Client: The target is the phosphocarrier protein HPr from Anaerococcus: MYEQKVTLTNEIGLHARPASIFIRAAVKFPCDITVEKNGRSYNAKSIMSVLSMSASNGDELIIRASGDSEEEAVKSLVEVIENKINNQ

The starting nanobody is: EVKLVESGGGLVQPGGSLRLSCAASGFTSSNIAYGWYRQTPGKQRDLVADILSGGLADYGDSVKGRFTISRDNTKNTVYLQMNSLKPEDTAVYYCAAADTRGSGVIYWGQGTQVTVSS

Consultant: However plausible they seem, all the structures and binding effects here are computed predictions, not measurements.

Client: Numbering sequentially along each chain, what does L52W in the binder's CDR2 do?

Consultant: It reduces predicted binding. L52 rests against the target's I47, and with tryptophan there the binder has no reliable placement. The double ring is probably too bulky for a space that suits leucine.

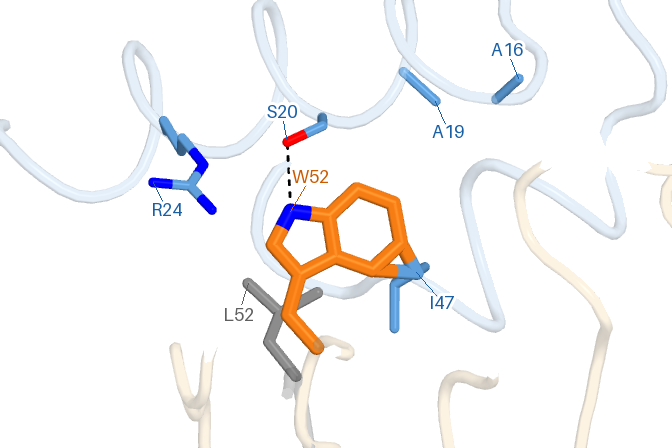
L52W near target A16, S20, R24 and I47, with the old side chain gray, the new one orange and target residues blue. Dashes in these pictures mark polar contacts in a single prediction; a bond that most other predictions lack is treated as absent in the text.

Client: What about L56T, in the same loop?

Consultant: Predicted binding is reduced. L56 makes a nonpolar contact with target V27, while the variant has no clear binding mode. Threonine is shorter and more polar, so it may cover that helix surface less well.

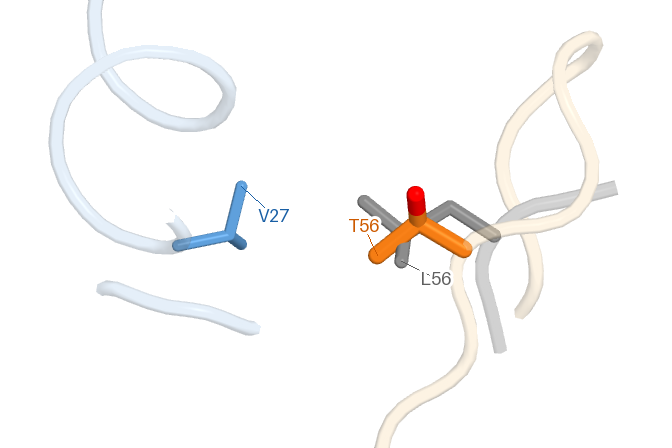
L56T beside target V27.

Client: And G55D in CDR2, with A98R and V105Q in CDR3?

Consultant: Together they greatly reduce predicted binding. Binder G55 and V105 have no stable target contacts, and A98 just grazes target M48 and L51. The variant cannot be placed with confidence. A long, charged arginine beside those hydrophobic residues is a plausible cause, but the changes are not separated. The starting design remains the baseline.

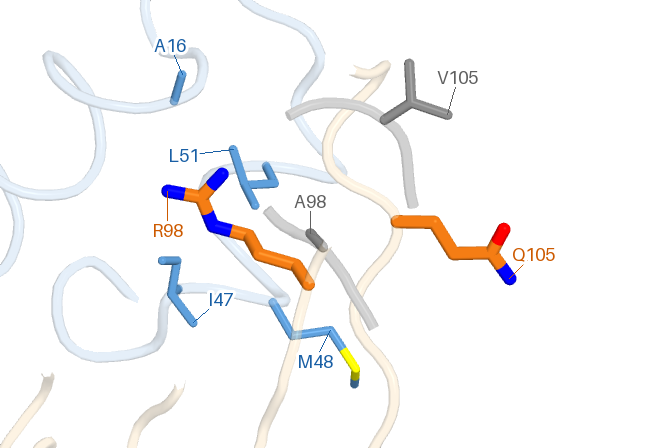
A98R and V105Q, with target A16, I47, M48 and L51.

Client: How does the combination of L56F, D58L and A98I fare?

Consultant: Predicted binding is greatly improved, and this variant becomes the baseline. The binder shifts on the target. Where L56 met target V27, F56 lies against target R24. D58 had a hydrogen bond to target N43 and a contact with S46; L58 instead covers target V27 and I47. I98 reaches target M48, L51 and S52, filling space that alanine hardly occupied.

In CDR3, T100 gains a backbone hydrogen bond with target A16 and a contact with L51, and binder S103 gains a backbone hydrogen bond to target S54. Binder A33, L47 and D50 lose their packing against target I47, M48 and S46, respectively. Fuller hydrophobic coverage probably outweighs those losses, though no single change can take the credit.

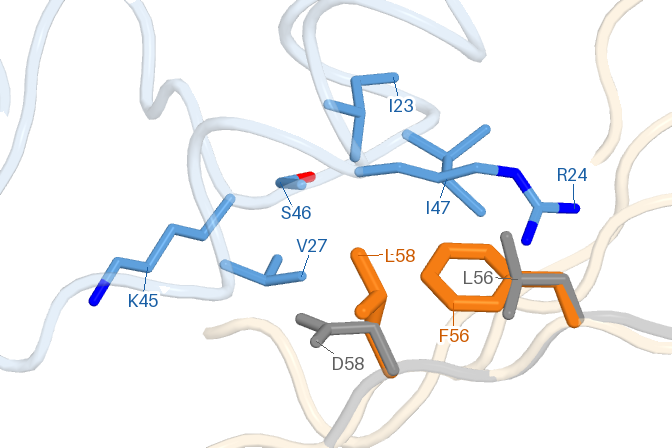
D58L and L56F near target I23, R24, V27 and I47, with the old binder laid onto the new pose.

Client: From that baseline, what happens with F56M, I98L and R101T?

Consultant: There is a large reduction in predicted binding, and no dependable bound structure. The variant removes the ring lying on target R24 and alters the branching of the side chain against target M48, L51 and S52. Binder R101 only brushes target A16. Since methionine and leucine are still hydrophobic, shape may matter too, although R101T could contribute.

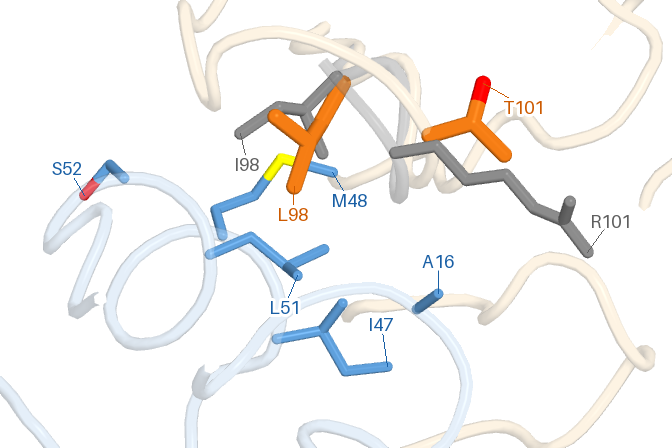
I98L and R101T laid onto the baseline pose, with target A16, M48, L51 and S52.

Client: What does V105I do alone?

Consultant: It leaves predicted binding essentially unchanged. Neither side chain at this CDR3 position holds a contact with the target. Binder F56 picks up a contact with target I47, without evident benefit, so the baseline keeps valine.

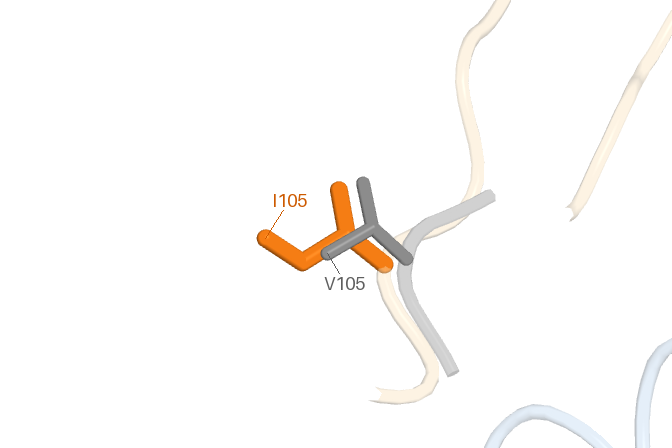
V105I, with no target residue close enough to draw.

Client: How about D50N in CDR2, with A96L and R101A in CDR3?

Consultant: Predicted binding is sharply reduced. Binder D50 hydrogen-bonds to target S46 and the backbone of I47 and M48. Binder A96 sits against target M48, while R101 has only its marginal contact. The variant finds no convincing fit. A carboxylate suits the exposed backbone NH groups at the start of a helix, and neutral asparagine may serve them less well. Leucine might also crowd target M48.

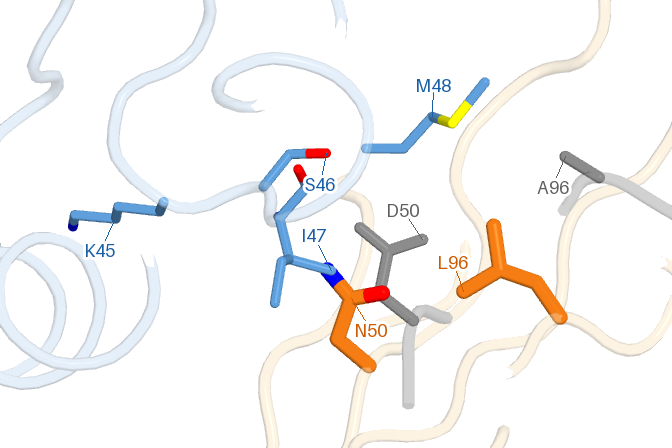
D50N and A96L beside target K45, S46, I47 and M48.

Client: And Y34W in CDR1, together with D50F and R101L?

Consultant: This also greatly reduces predicted binding, leaving the binder's placement uncertain. Binder Y34 and R101 scarcely reach target M48 and A16, respectively. Phenylalanine cannot make the side-chain hydrogen bonds of D50, which makes that change the leading suspect, though it is not isolated.

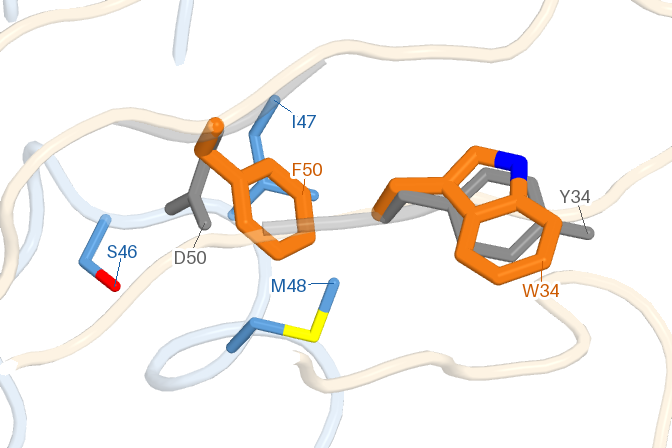
D50F and Y34W laid onto the baseline pose, with target S46, I47 and M48.

Client: What comes of G35Y, R101S and I106T?

Consultant: Predicted binding is much reduced. G35 in CDR1 lies at the edge of contact with target M48, and I106 in CDR3 presses against target M48 and S52. No reliable complex emerges. Tyrosine may crowd the methionine while threonine takes away some of its nonpolar cover; the part played by R101S is unknown.

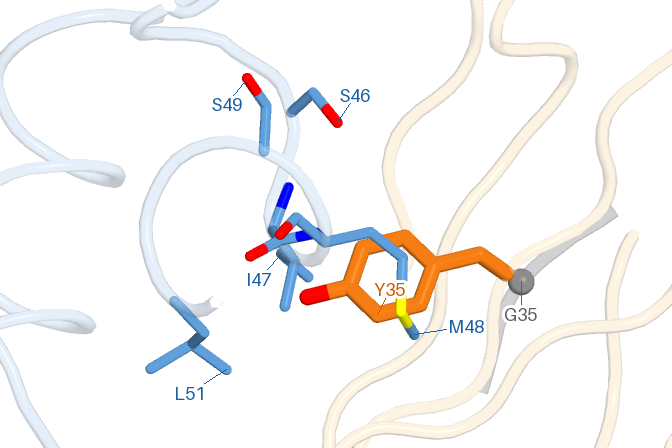
G35Y laid onto the baseline pose, near target S46, I47, M48, S49 and L51.

Client: What is the effect of A97R, in CDR3?

Consultant: It reduces predicted binding. Alanine and arginine both only skim target M48, but contacts change elsewhere. Binder T100 loses its backbone bond with target A16 and its contact with L51, and binder S103 loses its bond to target S54. New contacts from binder I32, D50 and F56 to target L51, M48 and I47, respectively, do not compensate. Arginine seems to disturb how CDR3 sits.

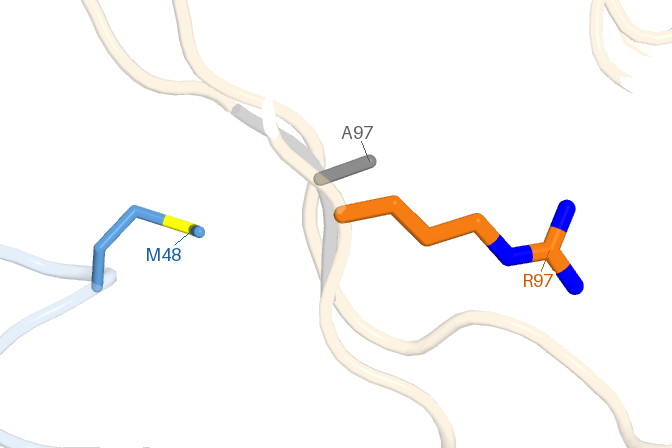
A97R beside target M48.

Client: And S30N, in CDR1?

Consultant: Predicted binding stays about the same. Neither small polar residue engages the target steadily, and the change is not carried forward.

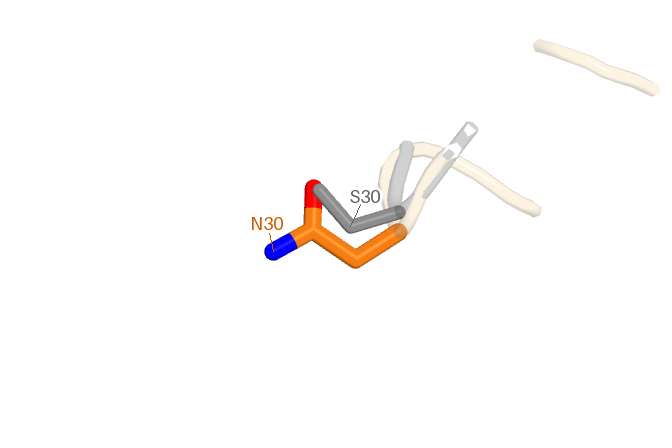
S30N, with no target residue near enough to show.

Client: What does G55D do by itself?

Consultant: It improves predicted binding and joins the baseline. Glycine has no steady contact, whereas aspartate just reaches target R24. Binder D50 adds packing against target M48, and binder F56 against target I23 and I47. Attraction to the positive arginine may help settle CDR2, although no salt bridge is modelled. The same change was in an unfavorable triple on the starting design, so a group's result need not apply to each member.

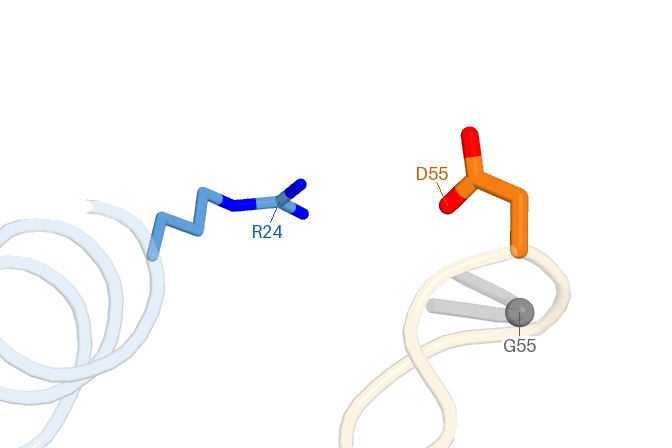
G55D beside target R24.

Client: With that in place, how does L58N do?

Consultant: Predicted binding is about unchanged. Binder L58 lies against target V27, K45 and I47, while asparagine only lightly touches those residues and I23. The looser packing has no clear cost, suggesting that leucine is not essential here. The baseline keeps L58.

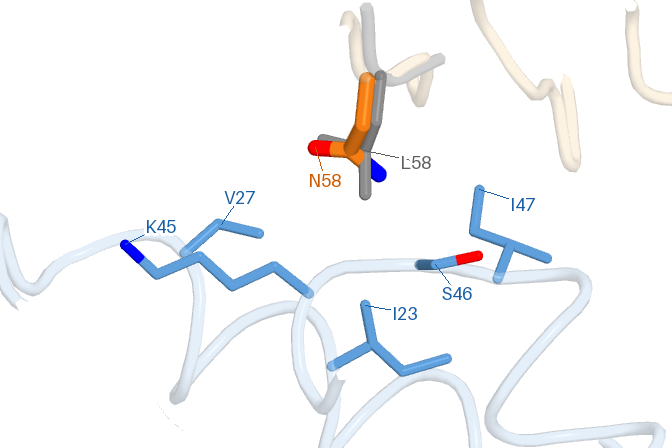
L58N near target I23, V27, K45 and I47.

Client: What about G54E, also in CDR2?

Consultant: Predicted binding is improved, making this variant the baseline. Neither glycine nor glutamate has a lasting target contact. Binder F56 gains a contact with target S20, and binder L58 loses one with target K45. The loop may adjust a little, but the contacts do not really explain the gain.

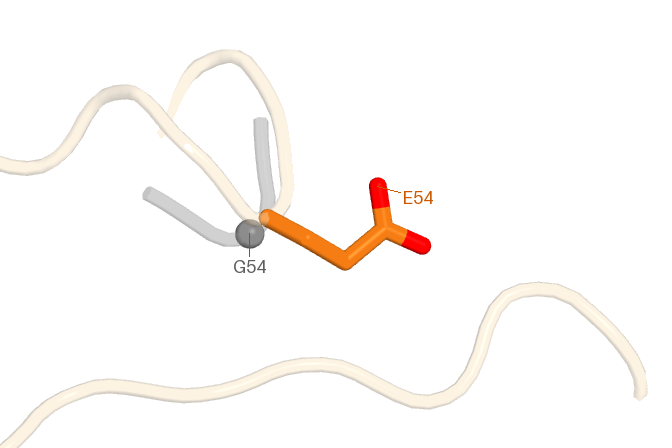
G54E, with no target residue close enough to draw.

Client: And Y34H, D50V and G104T, one in each CDR?

Consultant: They reduce predicted binding greatly, and the variant has no trustworthy pose. Binder Y34 only grazes target M48, as binder G104 does target L51, S52 and S54. Valine cannot replace the hydrogen bonds from D50 to target S46, I47 and M48. That loss is a likely cause, though the other changes may add to it.

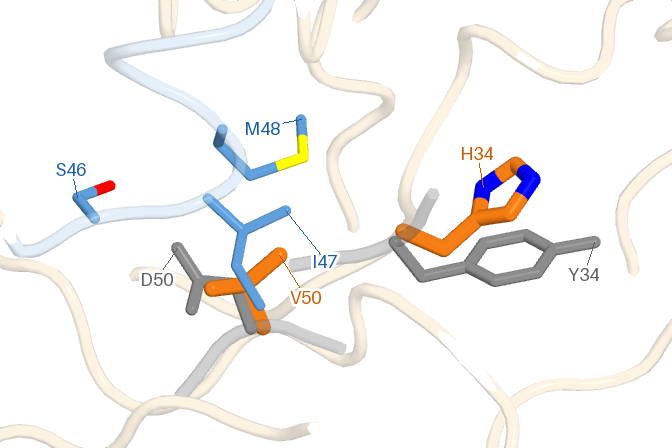
D50V and Y34H laid onto the baseline pose, with target S46, I47 and M48.

Client: What happens with I98H?

Consultant: A large reduction in predicted binding follows. Binder I98 fits against target M48, L51 and S52, and with histidine no dependable fit remains. A flat, polar ring presumably matches this mostly hydrophobic patch poorly. Here the loss belongs to a single change.

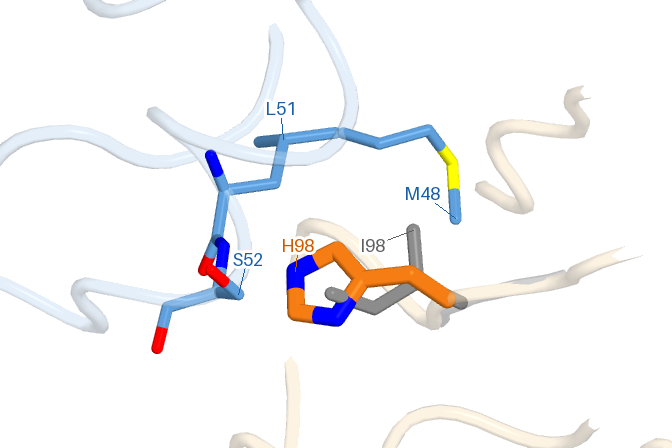
I98H laid onto the baseline pose, with target M48, L51 and S52.

Client: Which design comes out best overall?

Consultant: The one carrying G54E, G55D, L56F, D58L and A98I. Its predicted binding is greatly improved over the start, and its interface is modelled with confidence.

Its sequence is: EVKLVESGGGLVQPGGSLRLSCAASGFTSSNIAYGWYRQTPGKQRDLVADILSEDFALYGDSVKGRFTISRDNTKNTVYLQMNSLKPEDTAVYYCAAIDTRGSGVIYWGQGTQVTVSS

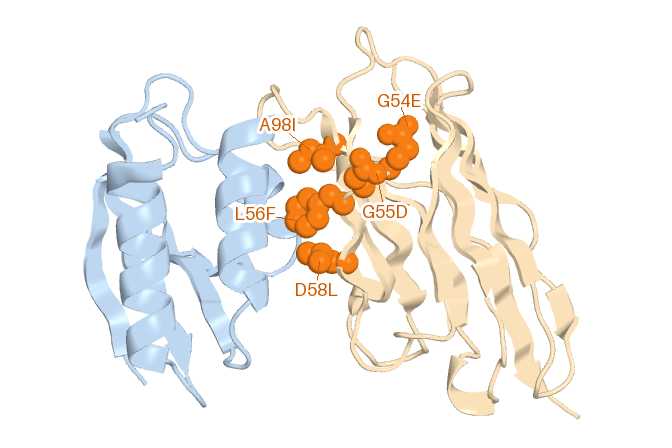
The whole final complex, with the target pale blue, the binder pale orange and side chains that differ from the start as orange spheres.

Client: So what does this target want from a binder?

Consultant: The predictions favor closely fitted hydrophobic cover over target I47, M48 and L51. In CDR3 that means isoleucine at 98, with I106 and framework Y37 also enclosing target M48. In CDR2 it means leucine at 52 and a large nonpolar side chain at 56, where phenylalanine spans target S20, I23, R24 and I47. Binder position 58 accepts leucine or asparagine.

They also favor keeping the polar anchors: binder D50 against target S46 and the adjoining backbone, and the backbone bonds from binder T100 and S103 to target A16 and S54. Acidic residues at binder 54 and 55 help despite little direct contact.

In the binder, they argue against tryptophan at 52, threonine at 56, arginine at 97 and histidine at 98. Replacing D50 also looks risky, though that evidence comes only from combined changes.